The site on this Roadblock/LAMTOR2 domain-containing protein from Actinomycetes poses a problem of mixed chemistry. Two helices and their adjoining loops set small nonpolar side chains among acidic and basic ones, so an antibody must cover the greasy patches while compensating any charge it takes out of water.

The target sequence: MDKEAVLKELTALRADVPGVTETATASVDGMLLVADTDEARPDVLAALAATTLGLGKSTGHETGMGELREVVVRCAGGHIVVYAVGKKALMVVLGDEGLDVARLHVRSRTTVQNLADLVEP

The starting antibody Fv: VH: QVQLVQSGAEVKKPGASVKVSCKGSGYTFTDHAIHWVRQAPGQRLEWIGEIFPLDSKTYYNQKFKGRVTLTVDISASTAYMELSSLRSEDTAVYYCARQNFDSPTGESLDVWGQGTLVTVSS VL: DVVMTQSPLSLPVTPGEPASISCRSSQSRLPGKGPIFVNWYLQKPGQSPQLLIYGNSYRASGVPDRFSGSGSGTDFTLKISRVEAEDVGVYYCMQASPTSSTFGQGTKVEIK

A model of the two together, with the target as the first chain:
């Protein structure tokens, strides 16, 4: 896995979407792959993001809604957004209260596709 | 092919307003932000602001905040820049440019309009 | 606000020779954001700007491989390995951020 290329994808997303503060990639098992973080503890974030994604997947399955696309956690202090990346990875995005959510969802499509190619050779 | 086509040149008096249009074609208009950039004669490029057509979210250069309004008409695939309280130093070529979201990089302006000359004179 | 400073501001060149343009940012990172990315544009006489290099080092579609970009932190460089007559114009570096973007002063490249 080309970790420098993964980091470039994360930093580009952070630069392109207003309100994105931190990003990371991890395996669906909660193992950190690459972090572009400042305040967050990236190993803890990776584990929590994997659990969040897993719960999202189970909820979609149990309710008959099909494959999970993303999970958005809205808090008083900001947003946590978890995207599935291929079959075995994820991207977690932290955003502040002013996160440009529409831009995030559109811009992240390219990021998720490029990350899938990089993490699943 | 991806294109941005702007409205024609304008001559205005100080204190008036101008509204420049920018019609996009050849791509999904709501998938890309539109930036506005101007260039006074013999001067550098100057960023004015941007708008994301999907939700009309705007960001402005502080220098222009209060005088500039960016809008879109999604059904016409057209972005607009309105600049009010015009001064002689607002004489410039005004460009619209599309932000490329298809590459693994920061904000790049991959397609530019032809420019619209706005002349402010008494 | 990030200030982008280009040098030189004027660059007379001889066709076939290399050229190098420097761009320096006042900050290495945006507050609460990642590192700075720099894009390079060429404005040929009488034309709109055109994208040459994005993300510090990636060539835009259709841009000849004689153009290359490099740099990180605060120091960024555009190189032309062998200048051609069609390369005349003003070159701008640009730092982009979600809420603010800034251009350098421009470097005018002319044939001697």
């Amino acid at each position: 896995m080309d970790k420098e290329a993964v980091l470039k994808e994360l930093t580009a997303l952070r630069a392109d979407v207003p309100g994105v503060t931190e990003t990371a990639t991890a395996s669906v098992d909660g193992m950190l792959l690459v972090a572009d973080t400042d305040e967050a503890r990236p190993d803890v974030l990776a584990a929590l993001a994997a659990t969040t994604l897993g719960l999202g997947k189970s909820t979609g399955h149990e309710t008959g809604m099909g494959e999970l696309r993303e999970v958005v956690v809205r808090c008083a202090g900001g947003h946590i957004v978890v995207y599935a990346v291929g079959k075995k990875a994820l991207m977690v995005v932290l955003g502040d209260e002013g996160l440009d959510v529409a831009r995030l969802h559109v811009r992240s499509r390219t990021t998720v596709q490029n990350l899938a190619d990089l993490v699943e050779p | 092919q991806v294109q941005l086509v702007q409205s024609g040149a304008e001559v205005k008096k100080p204190g008036a307003s101008v509204k420049v249009s920018c019609k996009g074609s050849g791509y999904t208009f709501t998938d890309h932000a539109i930036h506005w950039v101007r260039q006074a004669p013999g001067q550098r490029l100057e960023w004015i602001g941007e708008i994301f057509p999907l939700d009309s979210k705007t960001y402005y250069n502080q220098k222009f905040k209060g005088r500039v309004t960016l809008t879109v008409d999604i059904s016409a695939s057209t972005a607009y820049m309105e600049l009010s309280s015009l001064r002689s130093e607002d004489t410039a070529v005004y460009y619209c440019a599309r932000q490329n979201f298809d590459s693994p990089t920061g904000e790049s302006l991959d397609v530019w309009g032809q420019g619209t000359l706005v002349t402010v004179s008494s | 606000d990030v200030v982008m400073t280009q040098s030189p501001l004027s660059l007379p060149v001889t066709p076939g020779e290399p050229a190098s343009i420097s761009c320096r940012s006042s900050q290495s990172r945006l507050p609460g954001k990642g590192p700075i990315f720099v894009n390079w544009y060429l404005q040929k006489p009488g034309q709109s700007p055109q994208l040459l290099i994005y993300g510090n080092s990636y060539r835009a579609s259709g841009v000849p491989d004689r153009f290359s970009g490099s740099g990180s932190g605060t120091d960024f460089t555009l190189k032309i390995s062998r200048v051609e007559a069609e390369d005349v114009g003003v070159y701008y570096c640009m730092q982009a951020s979600p809420t603010s973007s800034t251009f350098g002063q421009g470097t005018k490249v002319e044939i001697k």

All structures and binding effects described here are inferred by computation, not observed by experiment. Antibody residues are labelled VH or VL and numbered sequentially along each chain. Each mutant is built on, and compared with, the incumbent, the best design so far.

## Mutant 1: VH Pro104

With VH p.Pro104Asn, predicted affinity decreases. The proline, in CDR-H3, only grazes the target's helices, near Glu9 and Arg107, yet the mutant cannot be placed reliably. Proline restricts backbone rotation, so its role may be to shape the loop.

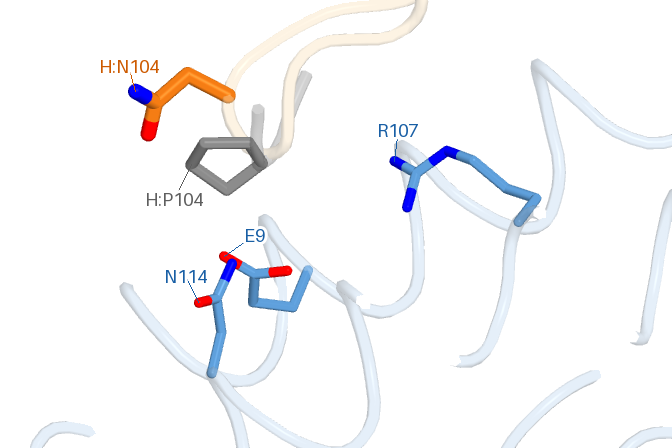
VH p.Pro104Asn is shown with the old side chain in gray, the new one in orange, and target Glu9, Arg107 and Asn114 in blue. These views use one predicted model apiece and draw its polar contacts as dashes; the text goes by what most predictions agree on, which may be fewer bonds.

## Mutant 2: VH Glu50

VH p.Glu50Tyr is far less likely to bind, by the model. The CDR-H2 glutamate forms a salt bridge with target Arg103, and no dependable complex emerges with tyrosine. A bulky neutral ring probably cannot replace that charge pairing.

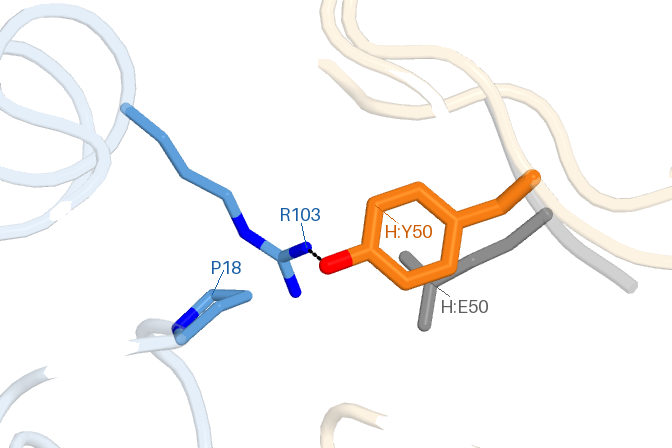
VH p.Glu50Tyr appears beside target Pro18 and Arg103.

## Mutant 3: VH Gln99

The swap VH p.Gln99Tyr sharply decreases predicted affinity. This CDR-H3 glutamine makes only marginal contact with target Asp16 and Arg103, and the mutant's placement is uncertain. Such light contacts do not explain the loss, though the ring may crowd the base of the loop.

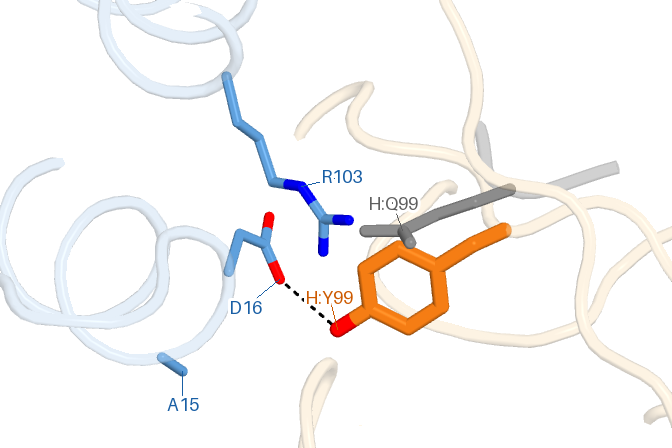
VH p.Gln99Tyr is drawn with target Ala15, Asp16 and Arg103.

## Mutant 4: VH Pro104 and VL Arg29

Predicted affinity decreases steeply for VH p.Pro104Ser/VL p.Arg29Leu. In CDR-L1, VL Arg29 lies near the like charge of target Arg14 but pairs with target Asp38. Leucine gives up both repulsion and attraction, serine may loosen CDR-H3, and no convincing complex results. Either swap could be responsible.

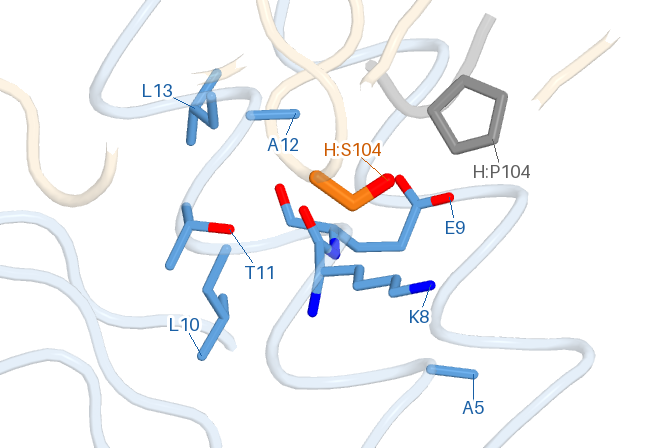
VH p.Pro104Ser is overlaid on the earlier design's pose, near target Lys8, Glu9 and Ala12.

## Mutant 5: VH Gly106

By the model, VH p.Gly106Lys is more likely to bind, and it becomes the incumbent. Glycine merely brushes target Ala12 and Asp16. Lysine rests against Ala12, hydrogen bonds to target Thr11 and makes a backbone hydrogen bond to Asp16.

Nearby, VL Tyr58 gains contact with target Lys8, while VL Pro35 and VL Phe37 leave Thr11, the latter also leaving target Ala15. Closer engagement of this helix by CDR-H3 apparently outweighs those losses.

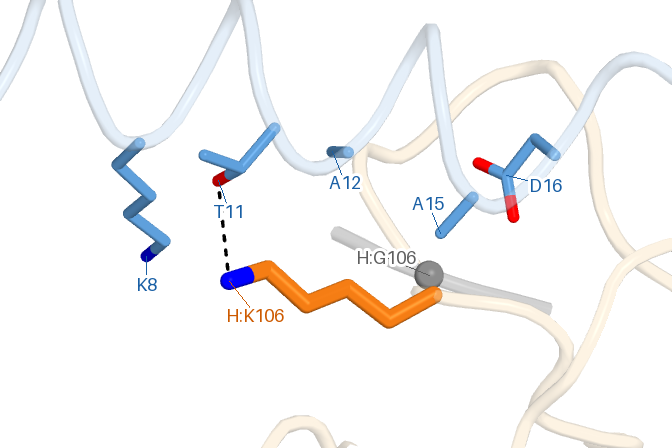
VH p.Gly106Lys is shown among target Lys8, Thr11, Ala12, Ala15 and Asp16.

## Mutant 6: VH Thr105 and VH Glu107

VH p.Thr105Tyr/p.Glu107Leu brings a large decrease in predicted affinity. The threonine skims target Asp16 and Arg107, and the glutamate makes a backbone hydrogen bond to Asp16 despite their like charges. Leucine removes the repulsion, yet the mutant finds no clear binding mode. Two bulky, largely nonpolar groups may suit this charged patch poorly.

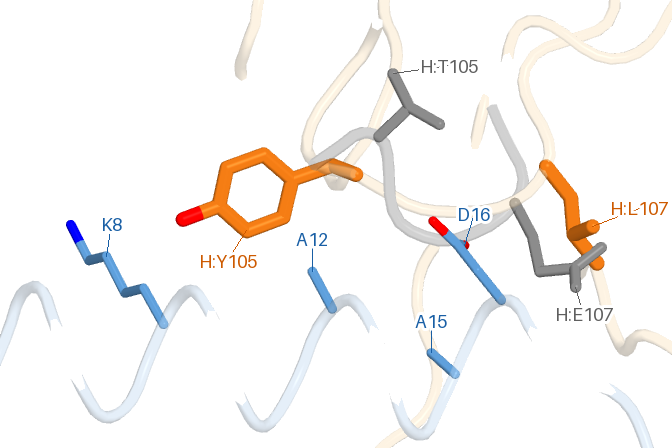
VH p.Thr105Tyr/p.Glu107Leu appears with target Lys8, Ala12, Ala15 and Asp16.

## Mutant 7: VH Asp31 and VH Ile51

Together, VH p.Asp31Leu/p.Ile51Val make binding much less likely, by the model. The CDR-H1 aspartate lies against target Val106 and pairs with target Arg109, whereas the CDR-H2 isoleucine scarcely reaches target Arg103. Losing the charge or disturbing the packing beneath CDR-H2 could matter, but the mutant's geometry is unresolved and the effects cannot be separated.

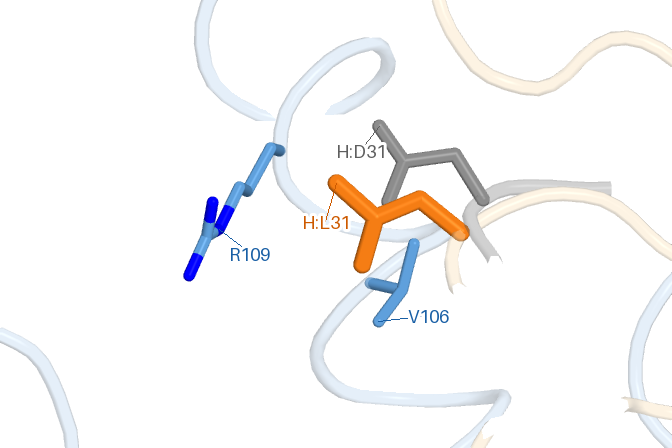
VH p.Asp31Leu is drawn beside target Val106 and Arg109.

## Mutant 8: VH Asp55 and VL Lys33

For VH p.Asp55Asn/VL p.Lys33Gly, predicted affinity decreases greatly. VH Asp55 contacts target Ala102 close to the like charge of target Asp100, and VL Lys33 hydrogen bonds to the backbone of target Val20. The mutant has no trustworthy placement. Asparagine should ease repulsion, but glycine removes a donor and may slacken CDR-L1; neither swap is tested alone.

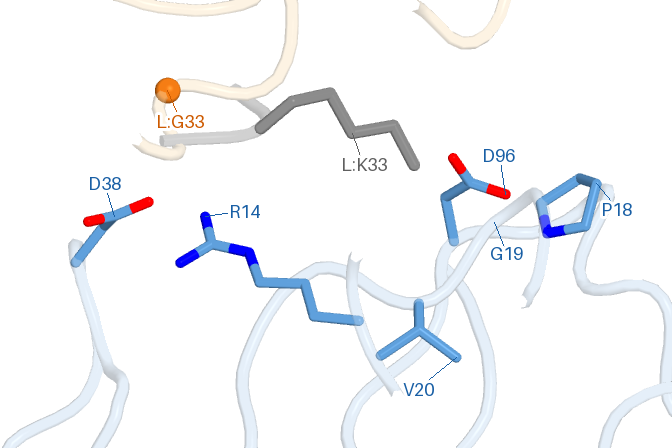
VL p.Lys33Gly is overlaid on the earlier design's pose, near target Arg14, Val20 and Asp38.

## Mutant 9: VH Pro104

The model finds VH p.Pro104Glu far less likely to bind. In the incumbent, the proline rests on target Glu9; with glutamate, the complex is poorly defined. Every mutant lacking this proline fares worse, which suggests a structural role, and repulsion from Glu9 may add to the cost here.

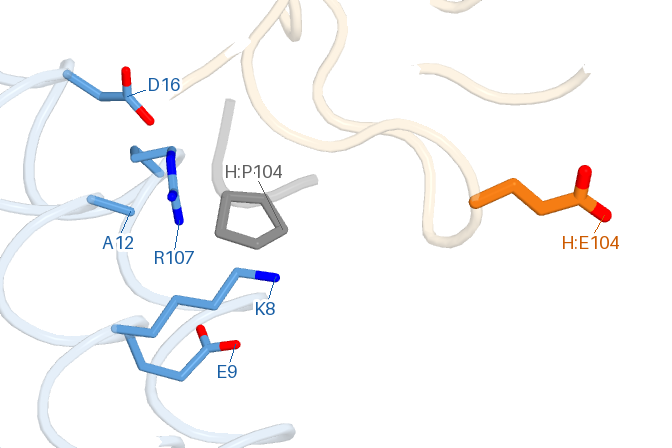
VH p.Pro104Glu is superimposed on the earlier design's pose, with target Lys8, Glu9 and Arg107.

## Mutant 10: VH Glu107 and VL Ala96

With VH p.Glu107Ser/VL p.Ala96Leu, predicted affinity increases greatly, and both swaps join the incumbent. Serine keeps the backbone hydrogen bond to target Asp16 and replaces a repelling carboxylate with a hydroxyl that also bonds to it. VH Lys106 trades its hydrogen bonds to target Thr11 and Asp16 for a salt bridge with Asp16. VH Tyr59 bonds to target Asp100 as VH Lys57 leaves it, and VL Phe37 returns to Thr11.

Relief of repulsion is a plausible explanation. VL position 96 has no steady target contact before or after, but leucine could contribute from within the antibody.

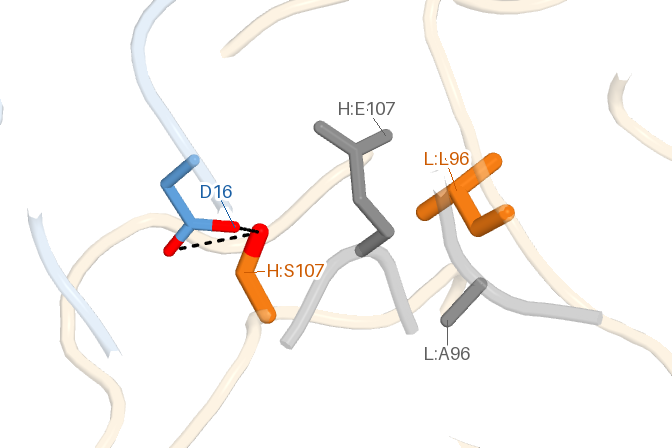
VH p.Glu107Ser/VL p.Ala96Leu is shown with target Asp16, the earlier binder laid onto the mutant's pose.

## Mutant 11: VH Asp31 and VH Phe52

Predicted affinity decreases sharply with VH p.Asp31Gln/p.Phe52Val. The aspartate pairs with target Arg109, and the CDR-H2 phenylalanine spreads over target Ala102, Arg103 and Val106. No reliable complex is obtained after the swaps. Valine is probably too short to cover that patch, though the lost charge may also count.

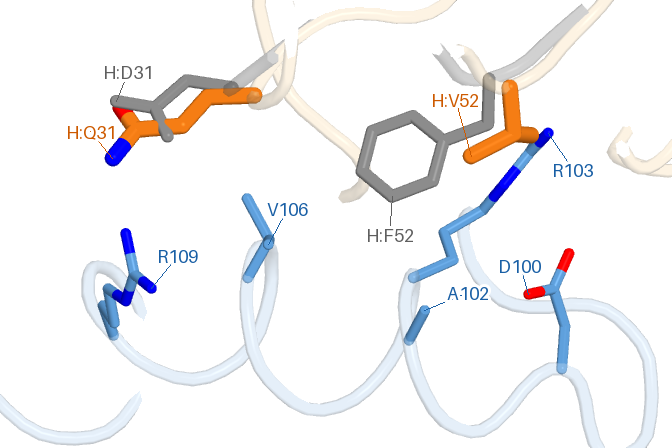
VH p.Asp31Gln/p.Phe52Val is overlaid on the earlier design's pose, beside target Ala102, Arg103, Val106 and Arg109.

## Mutant 12: VL Pro98

VL p.Pro98Ser leaves predicted affinity about the same, so the incumbent stays. In CDR-L3, serine keeps proline's contact with target Pro18 and adds one with target Asp16, while VH Tyr59 loses its hydrogen bond to target Asp100. These changes may offset each other.

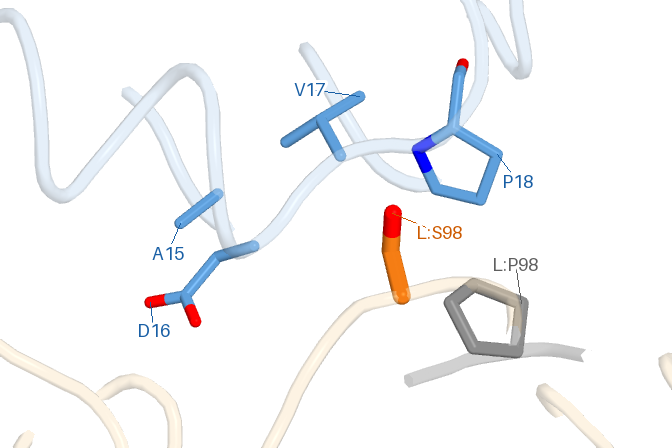
VL p.Pro98Ser appears with target Ala15, Asp16, Val17 and Pro18.

## Mutant 13: VH Asp31

By the model, VH p.Asp31Tyr is about as likely to bind as the incumbent, and it is not retained. Tyrosine exchanges the salt bridge to target Arg109 for packing against that arginine and target Val106, while VH Asp102 takes over the charge pairing. An acid at VH position 31 thus seems dispensable, and its loss alone is unlikely to explain mutants 7 and 11.

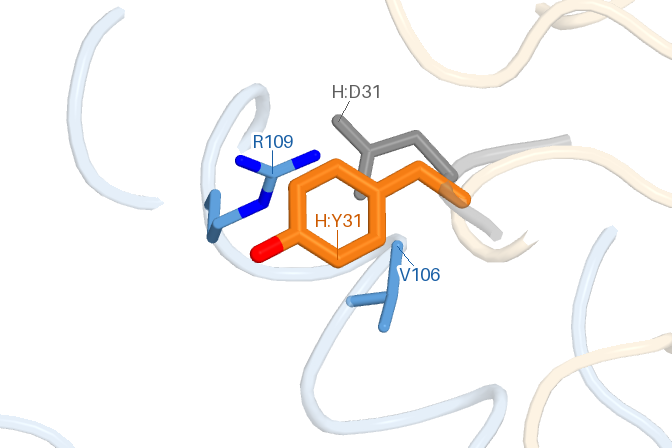
VH p.Asp31Tyr is drawn with target Val106 and Arg109.

## Mutant 14: VH Tyr59 and VH Thr105

Under VH p.Tyr59Ile/p.Thr105His, predicted affinity is essentially unchanged, and neither swap is kept. Isoleucine preserves tyrosine's packing on target Pro18 but not its hydrogen bond to target Asp100, while histidine, like threonine, only skirts the helices. That hydrogen bond appears expendable, as in mutant 12.

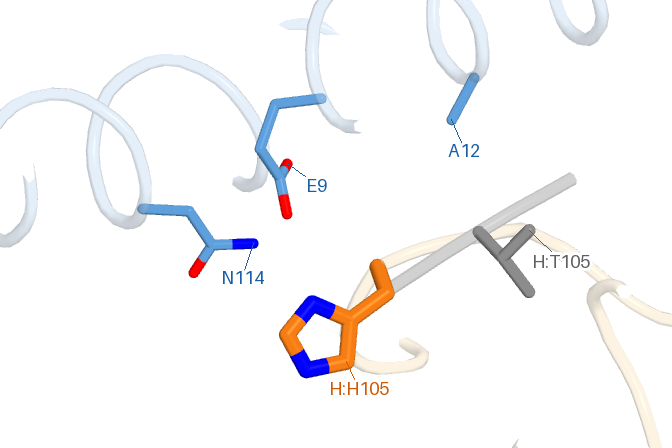
VH p.Thr105His is shown near target Glu9, Ala12 and Asn114.

## Mutant 15: VH Lys106

VH p.Lys106Tyr increases predicted affinity and becomes the incumbent. Lysine lies against target Ala15 and Asp16 and forms a salt bridge with the latter; tyrosine instead covers target Ala12. VH Ser107 loses its backbone hydrogen bond to Asp16, and VL Phe37 leaves target Thr11. The contacts do not fully explain the gain, but burying alanine beneath a ring may be worth more than an ion pair that competes with water.

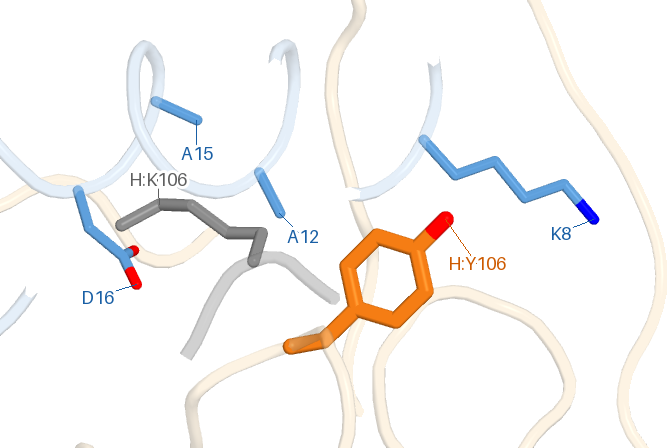
VH p.Lys106Tyr appears among target Lys8, Ala12, Ala15 and Asp16.

## What the target wants

Mutant 15 is the best design overall and, by the model, far more likely to bind than the start. Its net swaps are VH p.Gly106Tyr/VH p.Glu107Ser/VL p.Ala96Leu.

Its sequence: VH: QVQLVQSGAEVKKPGASVKVSCKGSGYTFTDHAIHWVRQAPGQRLEWIGEIFPLDSKTYYNQKFKGRVTLTVDISASTAYMELSSLRSEDTAVYYCARQNFDSPTYSSLDVWGQGTLVTVSS VL: DVVMTQSPLSLPVTPGEPASISCRSSQSRLPGKGPIFVNWYLQKPGQSPQLLIYGNSYRASGVPDRFSGSGSGTDFTLKISRVEAEDVGVYYCMQLSPTSSTFGQGTKVEIK

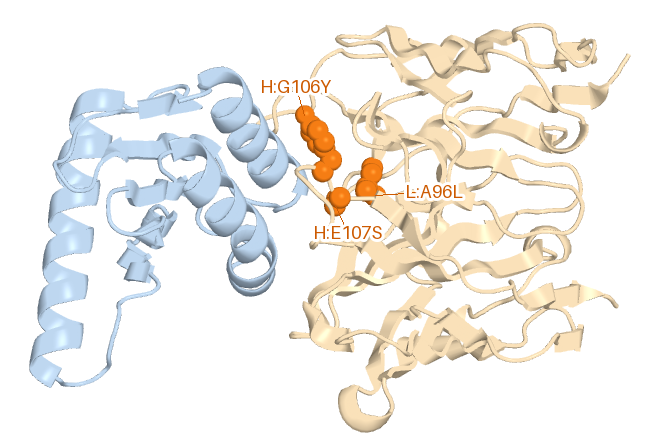
The whole final complex shows the target in pale blue, the antibody in pale orange, and side chains differing from the start as orange spheres.

On one target helix, the predictions favor an acid at VH 50 facing Arg103, accompanied by the aromatic rings of VH Phe52 and VH Phe101. Target Arg109 accepts aspartate or tyrosine at VH 31, the latter with another acid nearby. On the other helix, they favor tyrosine at VH 106 over Ala12 and a small hydrogen bond donor at VH 107 for Asp16, the donor tested only alongside VL Leu96. Around target Pro18, VH 59 and VL 98 tolerate swaps that preserve packing.

The predictions disfavor replacing VH Pro104 or putting tyrosine at VH 50 or VH 99. Less certainly, since the evidence comes from paired swaps, they argue against an acid beside target Asp16, against shrinking VH Phe52, and against removing the basic side chains of VL Arg29 and VL Lys33.